Client: The target is a type II toxin-antitoxin system RelE/ParE family toxin from Pseudomonadota: MKRVFKTKTFDRWARKVVSDLLLCQAASEIEQGLFEADLGGGVCKKRVAVPGRGTSGSTRTLVAKKHRSAIFFLAGREKSQPGSDFSDKEVDATKIIASRLQAADAQKLDELLAAEILKEICNGK

The starting nanobody, numbered sequentially like the target, is: QVQLQESGGGLVQAGGSLRLSCAASGSIGRIYLGGWYRQAPGKQREFVAISLVEDIGYAGSVKGRFTISRDNAKNTVYLQMNSLEPEDTAVYYCNVWDRNGEYWGQGTQVTVSA

Consultant: All structures and binding outcomes here come from computed models of the complex, not from measurement.

Client: What does G29S+R99E do to the nanobody?

Consultant: Predicted binding is improved, and this design becomes the template for further swaps. Position 29 in CDR1 has no steady target contact before or after. In CDR3, E99 rests against the target's I96 just as R99 did. Trading a positive charge for a negative one may suit the nearby target R100, but the contacts show no gain, and neither swap can be credited alone.

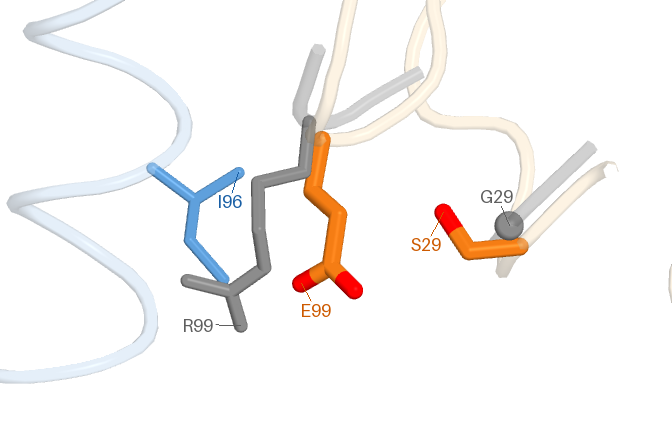
G29S+R99E near target I96, with old side chains in gray, new ones in orange and target residues in blue. In every panel, a dashed line is a polar contact in that particular model; only those that persist from model to model count as bonds in the text.

Client: How about Y58S, in CDR2?

Consultant: The modelled interface deteriorates. Tyrosine only grazes the target's A115, and serine only grazes A114 and A115. Elsewhere, binder K63 gains a salt bridge to target E116, but F47 leaves target A114, and the hydrogen bonds from I56 to target K8 and N95 to target K108 disappear. The ring may help position its neighbors.

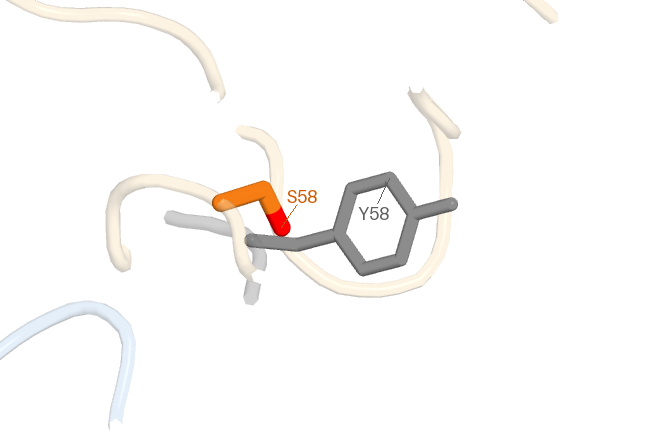
Y58S, with no target residue close enough to draw.

Client: And I56T, in the same loop?

Consultant: It is predicted to bind more weakly. I56 makes a backbone hydrogen bond to the target's K8, whereas threonine merely brushes K8, A115 and I117. Binder W97 also loses contact with target L101. A smaller, more polar side chain may seat the loop differently.

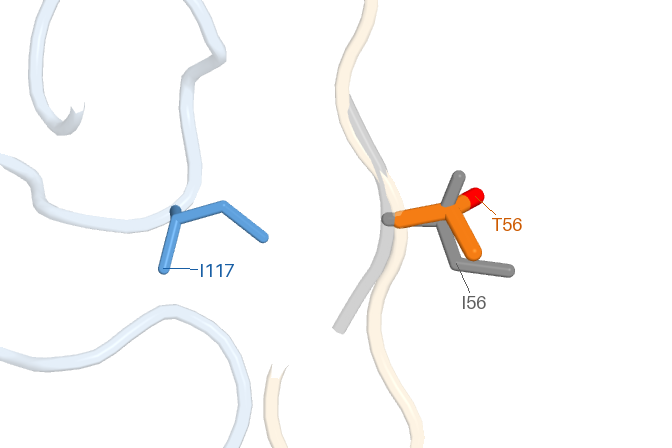
I56T beside target I117.

Client: What happens with Y58F?

Consultant: Predicted binding is reduced. Phenylalanine keeps the ring and the same faint contact with the target's A115, so the contacts don't explain the result. Only the hydroxyl is missing, which suggests the ring alone is not enough.

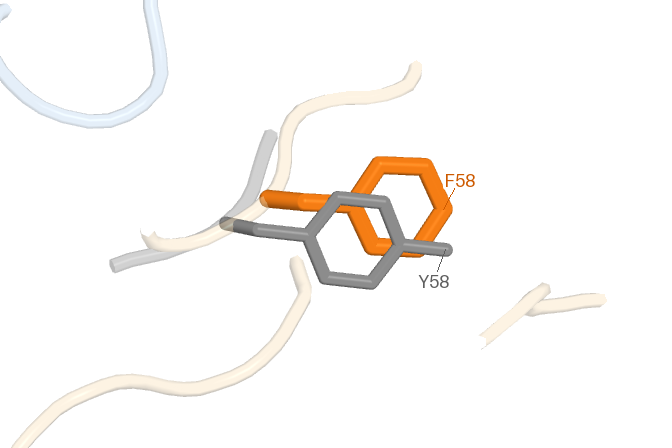
Y58F, with no target residue within drawing range.

Client: What about E102D, in CDR3?

Consultant: This design is more likely to bind, by the model, and becomes the template. E102 forms a salt bridge with the target's K108, while the shorter aspartate lies only loosely against R100 and K108. Binder D55 also loses its packing against target T9. The contacts offer no explanation, though the negative charge does stay near two basic residues.

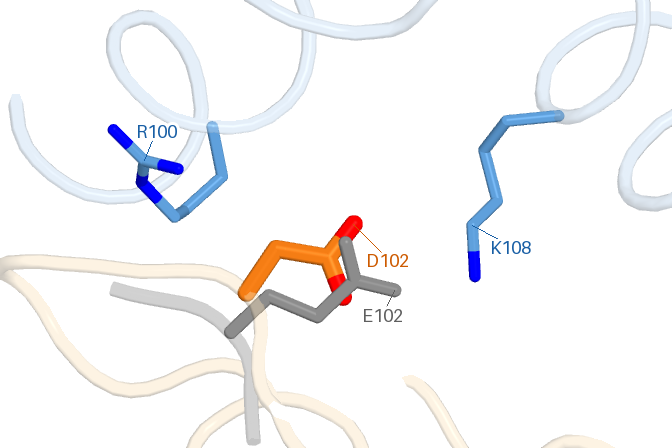
E102D with target R100 and K108.

Client: How does V53G+D102E fare?

Consultant: The pair is disfavored by the calculation. In CDR2, glycine gives up most of valine's contact with the target's I97, and the restored glutamate only skims target K108. Binder L52 gains target I97 and L101, and D55 regains T9. However, D55 loses a salt bridge to target R12, I50 leaves target A115, and N95 loses its hydrogen bond to K108. This design alone cannot separate the two swaps.

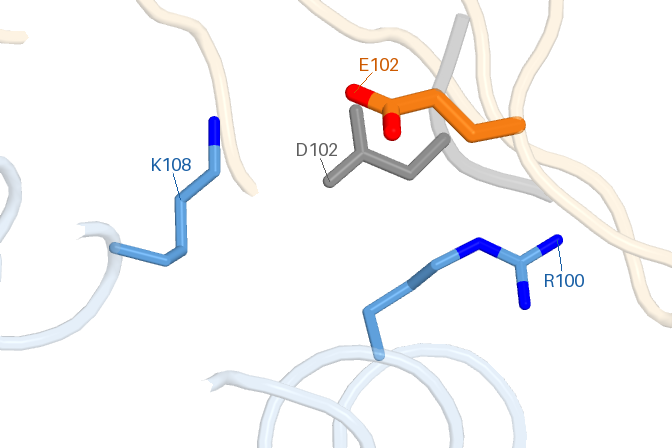
The D102E swap with target R100 and K108.

Client: What comes of W97E+N100D, both in CDR3?

Consultant: Predicted binding is reduced. The binder's W97 lies across the target's R100, L101 and K108. Glutamate replaces that packing with salt bridges to R100 and K108, while binder position 100 loses its faint touch on R100. Contacts also shift in CDR1 and CDR2. A broad ring covering the hydrocarbon parts of these side chains may be worth more than charge pairing, although N100D could contribute.

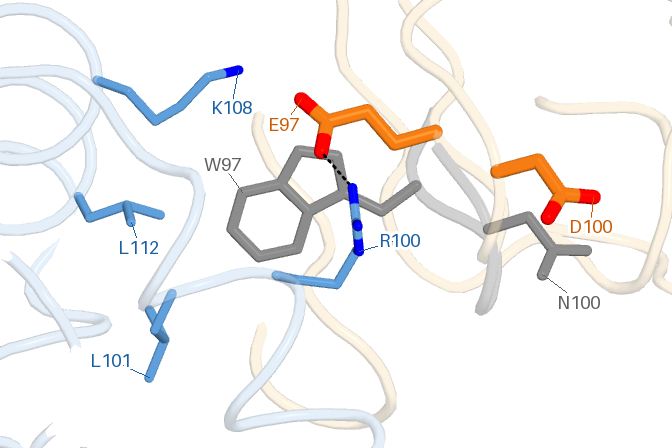
W97E+N100D with target R100, L101, K108 and L112.

Client: And I56F+G57S, in CDR2?

Consultant: The modelled interface deteriorates sharply. Both positions have only light contacts in the current template. Afterwards, F56 makes a backbone hydrogen bond to the target's K8, and S57 bonds to the backbone of target A115. But framework Y37 loses its hydrogen bond to target E111, and I50 leaves target L112, which W97 picks up. The added bulk may unsettle the wider fit, with either swap responsible.

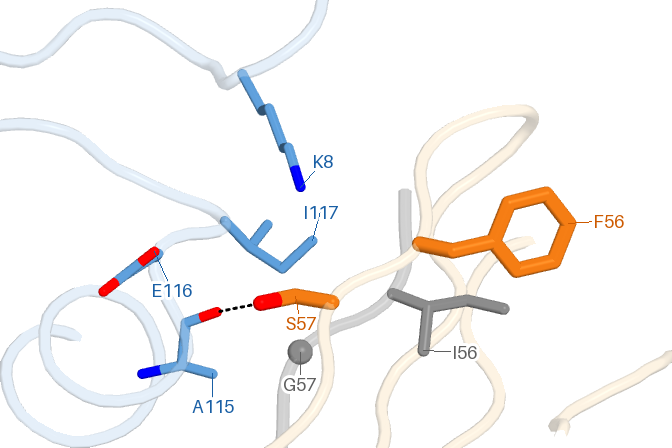
I56F+G57S with target K8, A115, E116 and I117.

Client: What does L52V do?

Consultant: It is predicted to bind much more weakly. This CDR2 position still meets the target's I117, yet three other hydrophobic contacts go: binder F47 with target A114, I50 with A115, and W97 with L101. Leucine's longer reach and different branching probably help the surrounding side chains settle against the target.

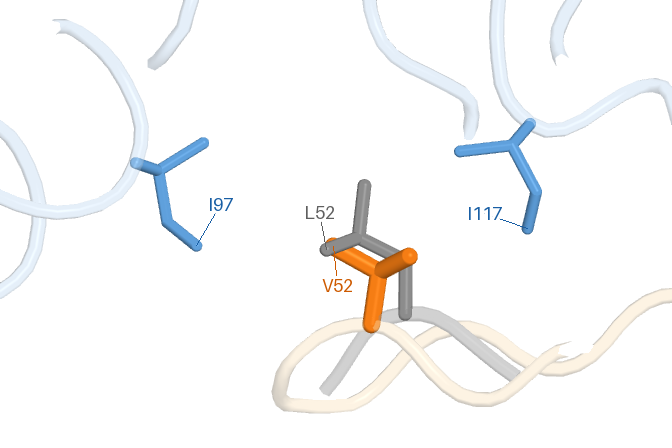
L52V with target I97 and I117.

Client: What about V53G by itself?

Consultant: The modelled interface improves, making this the template. Valine's contact with the target's I97 vanishes, and CDR1 engages differently. Y32 leaves target I96 and I97, while I31 settles against A93 and I96, and L33 against R100, all in a target helix. Binder I50 loses target A115. Removing the side chain may allow this rearrangement. The result also points to D102E as the liability in the earlier pair.

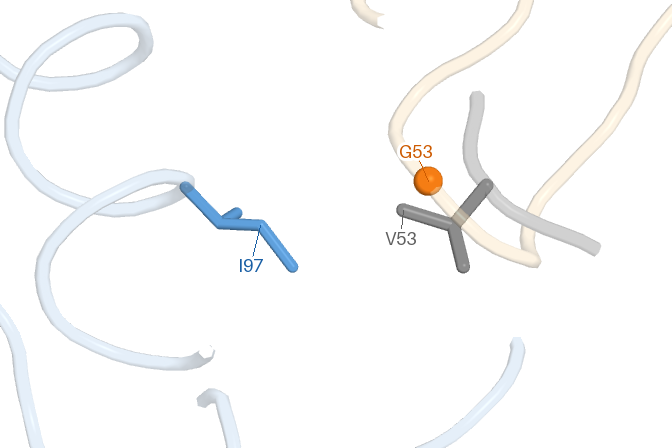
V53G beside target I97.

Client: How does D55Y turn out?

Consultant: It is far less likely to bind, by the model. D55 in CDR2 nestles against the target's K8, T9 and I117, and hydrogen-bonds to both the side chain and backbone of T9. With tyrosine, the nanobody cannot be placed reliably, so there are no new contacts to interpret. The site seems to need a small, negatively charged hydrogen-bond acceptor.

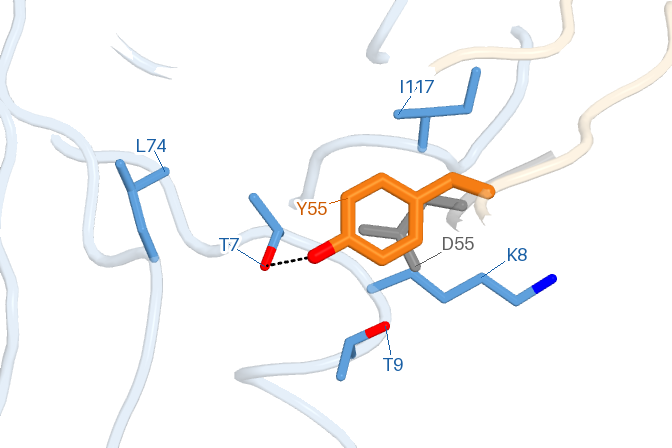
D55Y with target T7, K8, T9, L74 and I117.

Client: What about R30K+N95T?

Consultant: The calculation strongly disfavors it. Neither arginine nor lysine at CDR1 position 30 holds a steady target contact. N95, at the base of CDR3, lightly touches the target's K108, and threonine loses even that. Binder I31 also leaves target I96. These small losses hardly explain so large a drop, and either swap could be at fault.

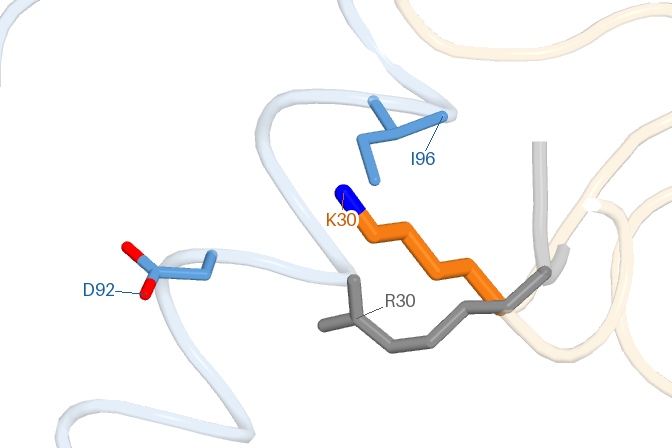
The R30K swap near target D92 and I96.

Client: And G101D, in CDR3?

Consultant: Predicted binding is reduced. The binder's position 101 makes no lasting target contact with either residue, but W97 loses the target's L112. Glycine permits backbone angles that are harder for other residues, so it may help the loop present the tryptophan.

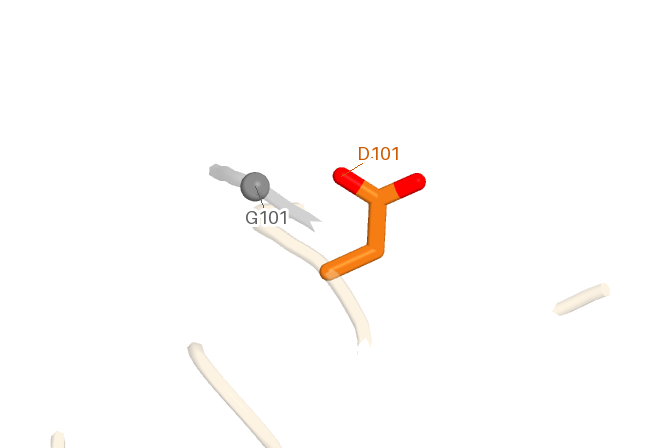
G101D, with the old binder laid onto the new pose and no target residue close enough to draw.

Client: What does S29D do in CDR1?

Consultant: Predicted binding is essentially unchanged, so the template keeps serine. S29 just grazes the target's I96, whereas aspartate forms a salt bridge with target R100. An exposed charge pair may gain little over the interactions each partner already has with water.

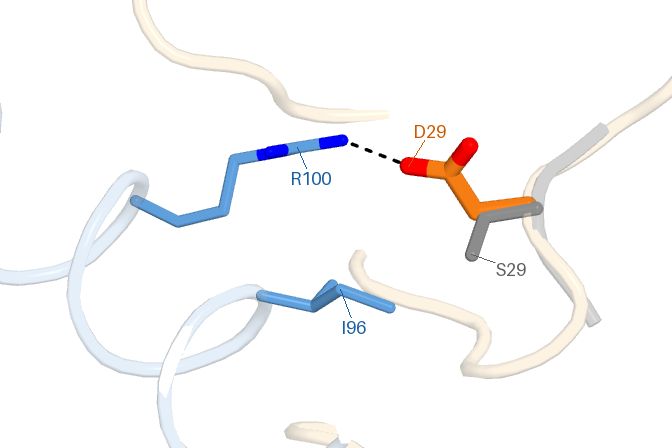
S29D with target I96 and R100.

Client: How about L52N+D55V?

Consultant: This design is far less likely to bind, by the model, and its position on the target is uncertain. In the template, L52 sits among the target's hydrophobic I97, L101 and I117, where a polar asparagine is probably a poor match. Valine at 55 cannot reproduce aspartate's side-chain hydrogen bonding at target T9. Either change could account for the drop.

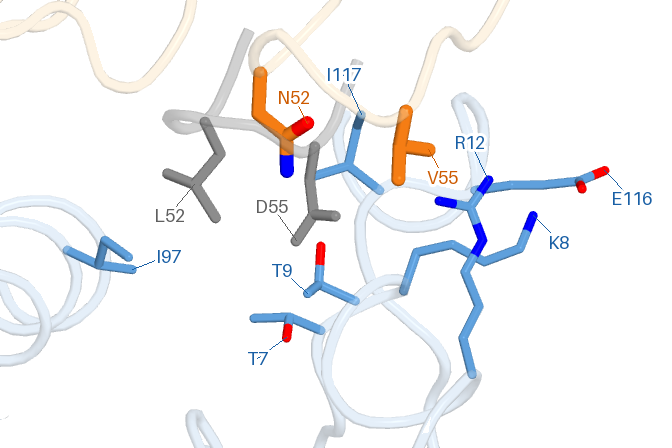
L52N+D55V with target residues including K8, T9, I97 and I117.

Client: What happens with G57D?

Consultant: Predicted binding is greatly reduced, with no dependable arrangement of the complex. G57 lies lightly against the target's A115 and I117. Aspartate would add bulk there and a negative charge near target E116. Since the design containing G57S also fares badly, lack of room is a plausible shared cause.

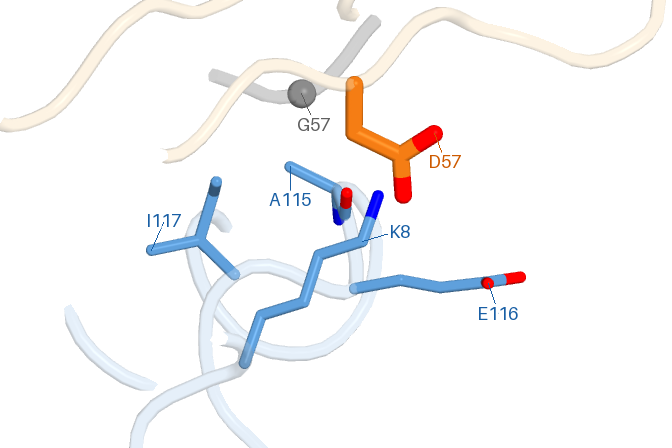
G57D with target K8, A115, E116 and I117.

Client: And D55R?

Consultant: It is strongly disfavored by the calculation, which again cannot place the nanobody with confidence. Arginine removes the carboxylate that bonds to the target's T9 and would bring a long, positive side chain near target K8 and R12. Tyrosine, valine and arginine all lack that compact acceptor, which may matter more than their differences.

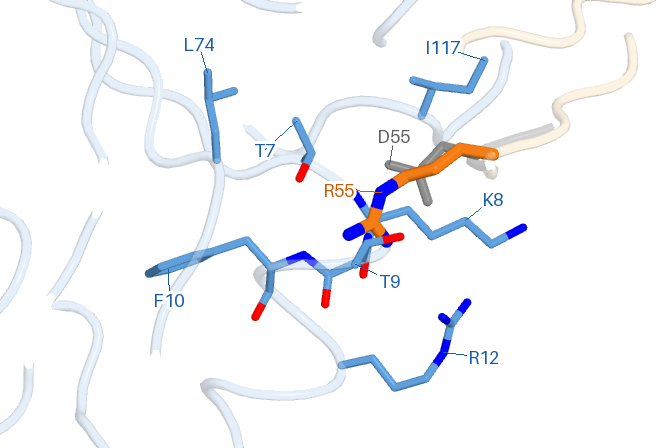
D55R laid onto the earlier design's pose, with target residues including K8, T9, R12 and I117.

Client: What comes of L33Y+D98E?

Consultant: The design is predicted to bind more weakly. In CDR1, tyrosine trades leucine's packing against the target's R100 for a hydrogen bond to K108. In CDR3, position 98 loses its slight touch on R100. Binder Y32 returns to target I96, but I31 leaves A93 and I96, and W97 leaves L112. This undoes much of the arrangement seen after V53G, perhaps explaining the decline, though neither swap is isolated.

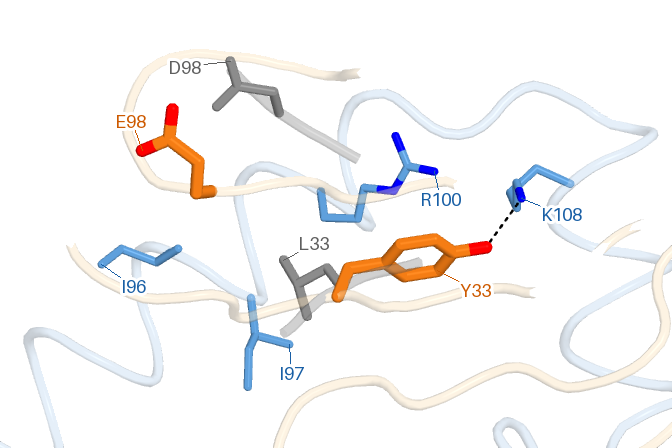
L33Y+D98E with target I96, I97, R100 and K108.

Client: How does Y58P fare?

Consultant: The modelled interface deteriorates severely. Proline skims the target's A114 and A115, much as tyrosine skims A115. Farther away, Y32 regains target I96, while I31 loses A93 and I96, and L33 loses R100. With serine and phenylalanine also disfavored, tyrosine may have a supporting role, and proline could additionally distort the backbone.

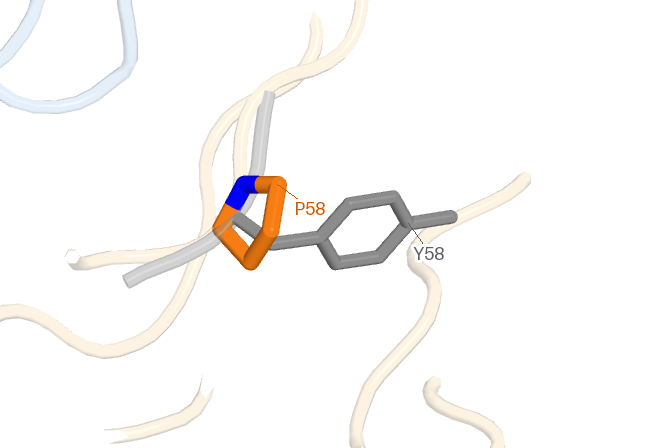
Y58P, with no target residue near enough to show.

Client: Which design comes out best overall?

Consultant: The template carrying G29S+V53G+R99E+E102D. It is predicted to bind much more tightly than the starting nanobody, with a confidently modelled interface. Its sequence is: QVQLQESGGGLVQAGGSLRLSCAASGSISRIYLGGWYRQAPGKQREFVAISLGEDIGYAGSVKGRFTISRDNAKNTVYLQMNSLEPEDTAVYYCNVWDENGDYWGQGTQVTVSA

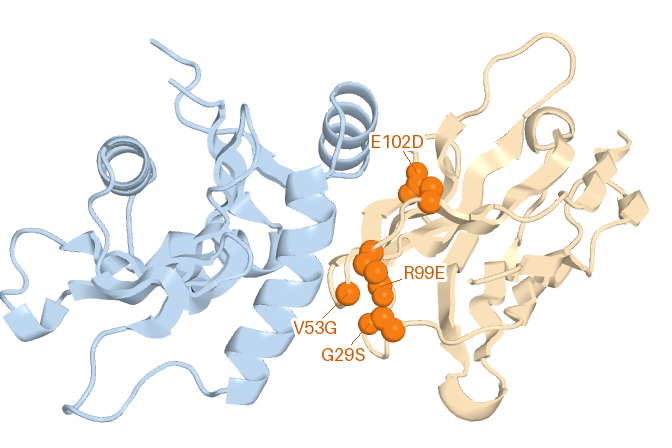
The whole final complex, with the target in pale blue, the binder in pale orange and side chains that differ from the start as orange spheres.

Client: What does this target want from a binder?

Consultant: The predictions favor a small acidic anchor beside a broad hydrophobic surface. Binder D55 supplies the anchor at target T9, with the backbone of I56 bonding to target K8. Leucine at 52 reaches the target's I97, L101 and I117, and tryptophan at 97 covers its R100, K108 and L112. In CDR1, hydrophobic I31 and L33 meet target A93, I96 and R100.

Binder Y37 hydrogen-bonds to target K108 and E111, while F47 and I50 together cover E111, A114, A115 and I117. Those three binder positions are never varied, so their importance is inferred from contacts alone.

Around this core, the predictions favor glycine at binder positions 53, 57 and 101, tyrosine at 58, and aspartate over glutamate at 102. They argue against replacing D55, shortening L52, crowding position 57 or giving up packing for polar contacts. An added salt bridge or hydrogen bond does not by itself improve predicted binding here, so each swap is best judged by what happens across the whole interface.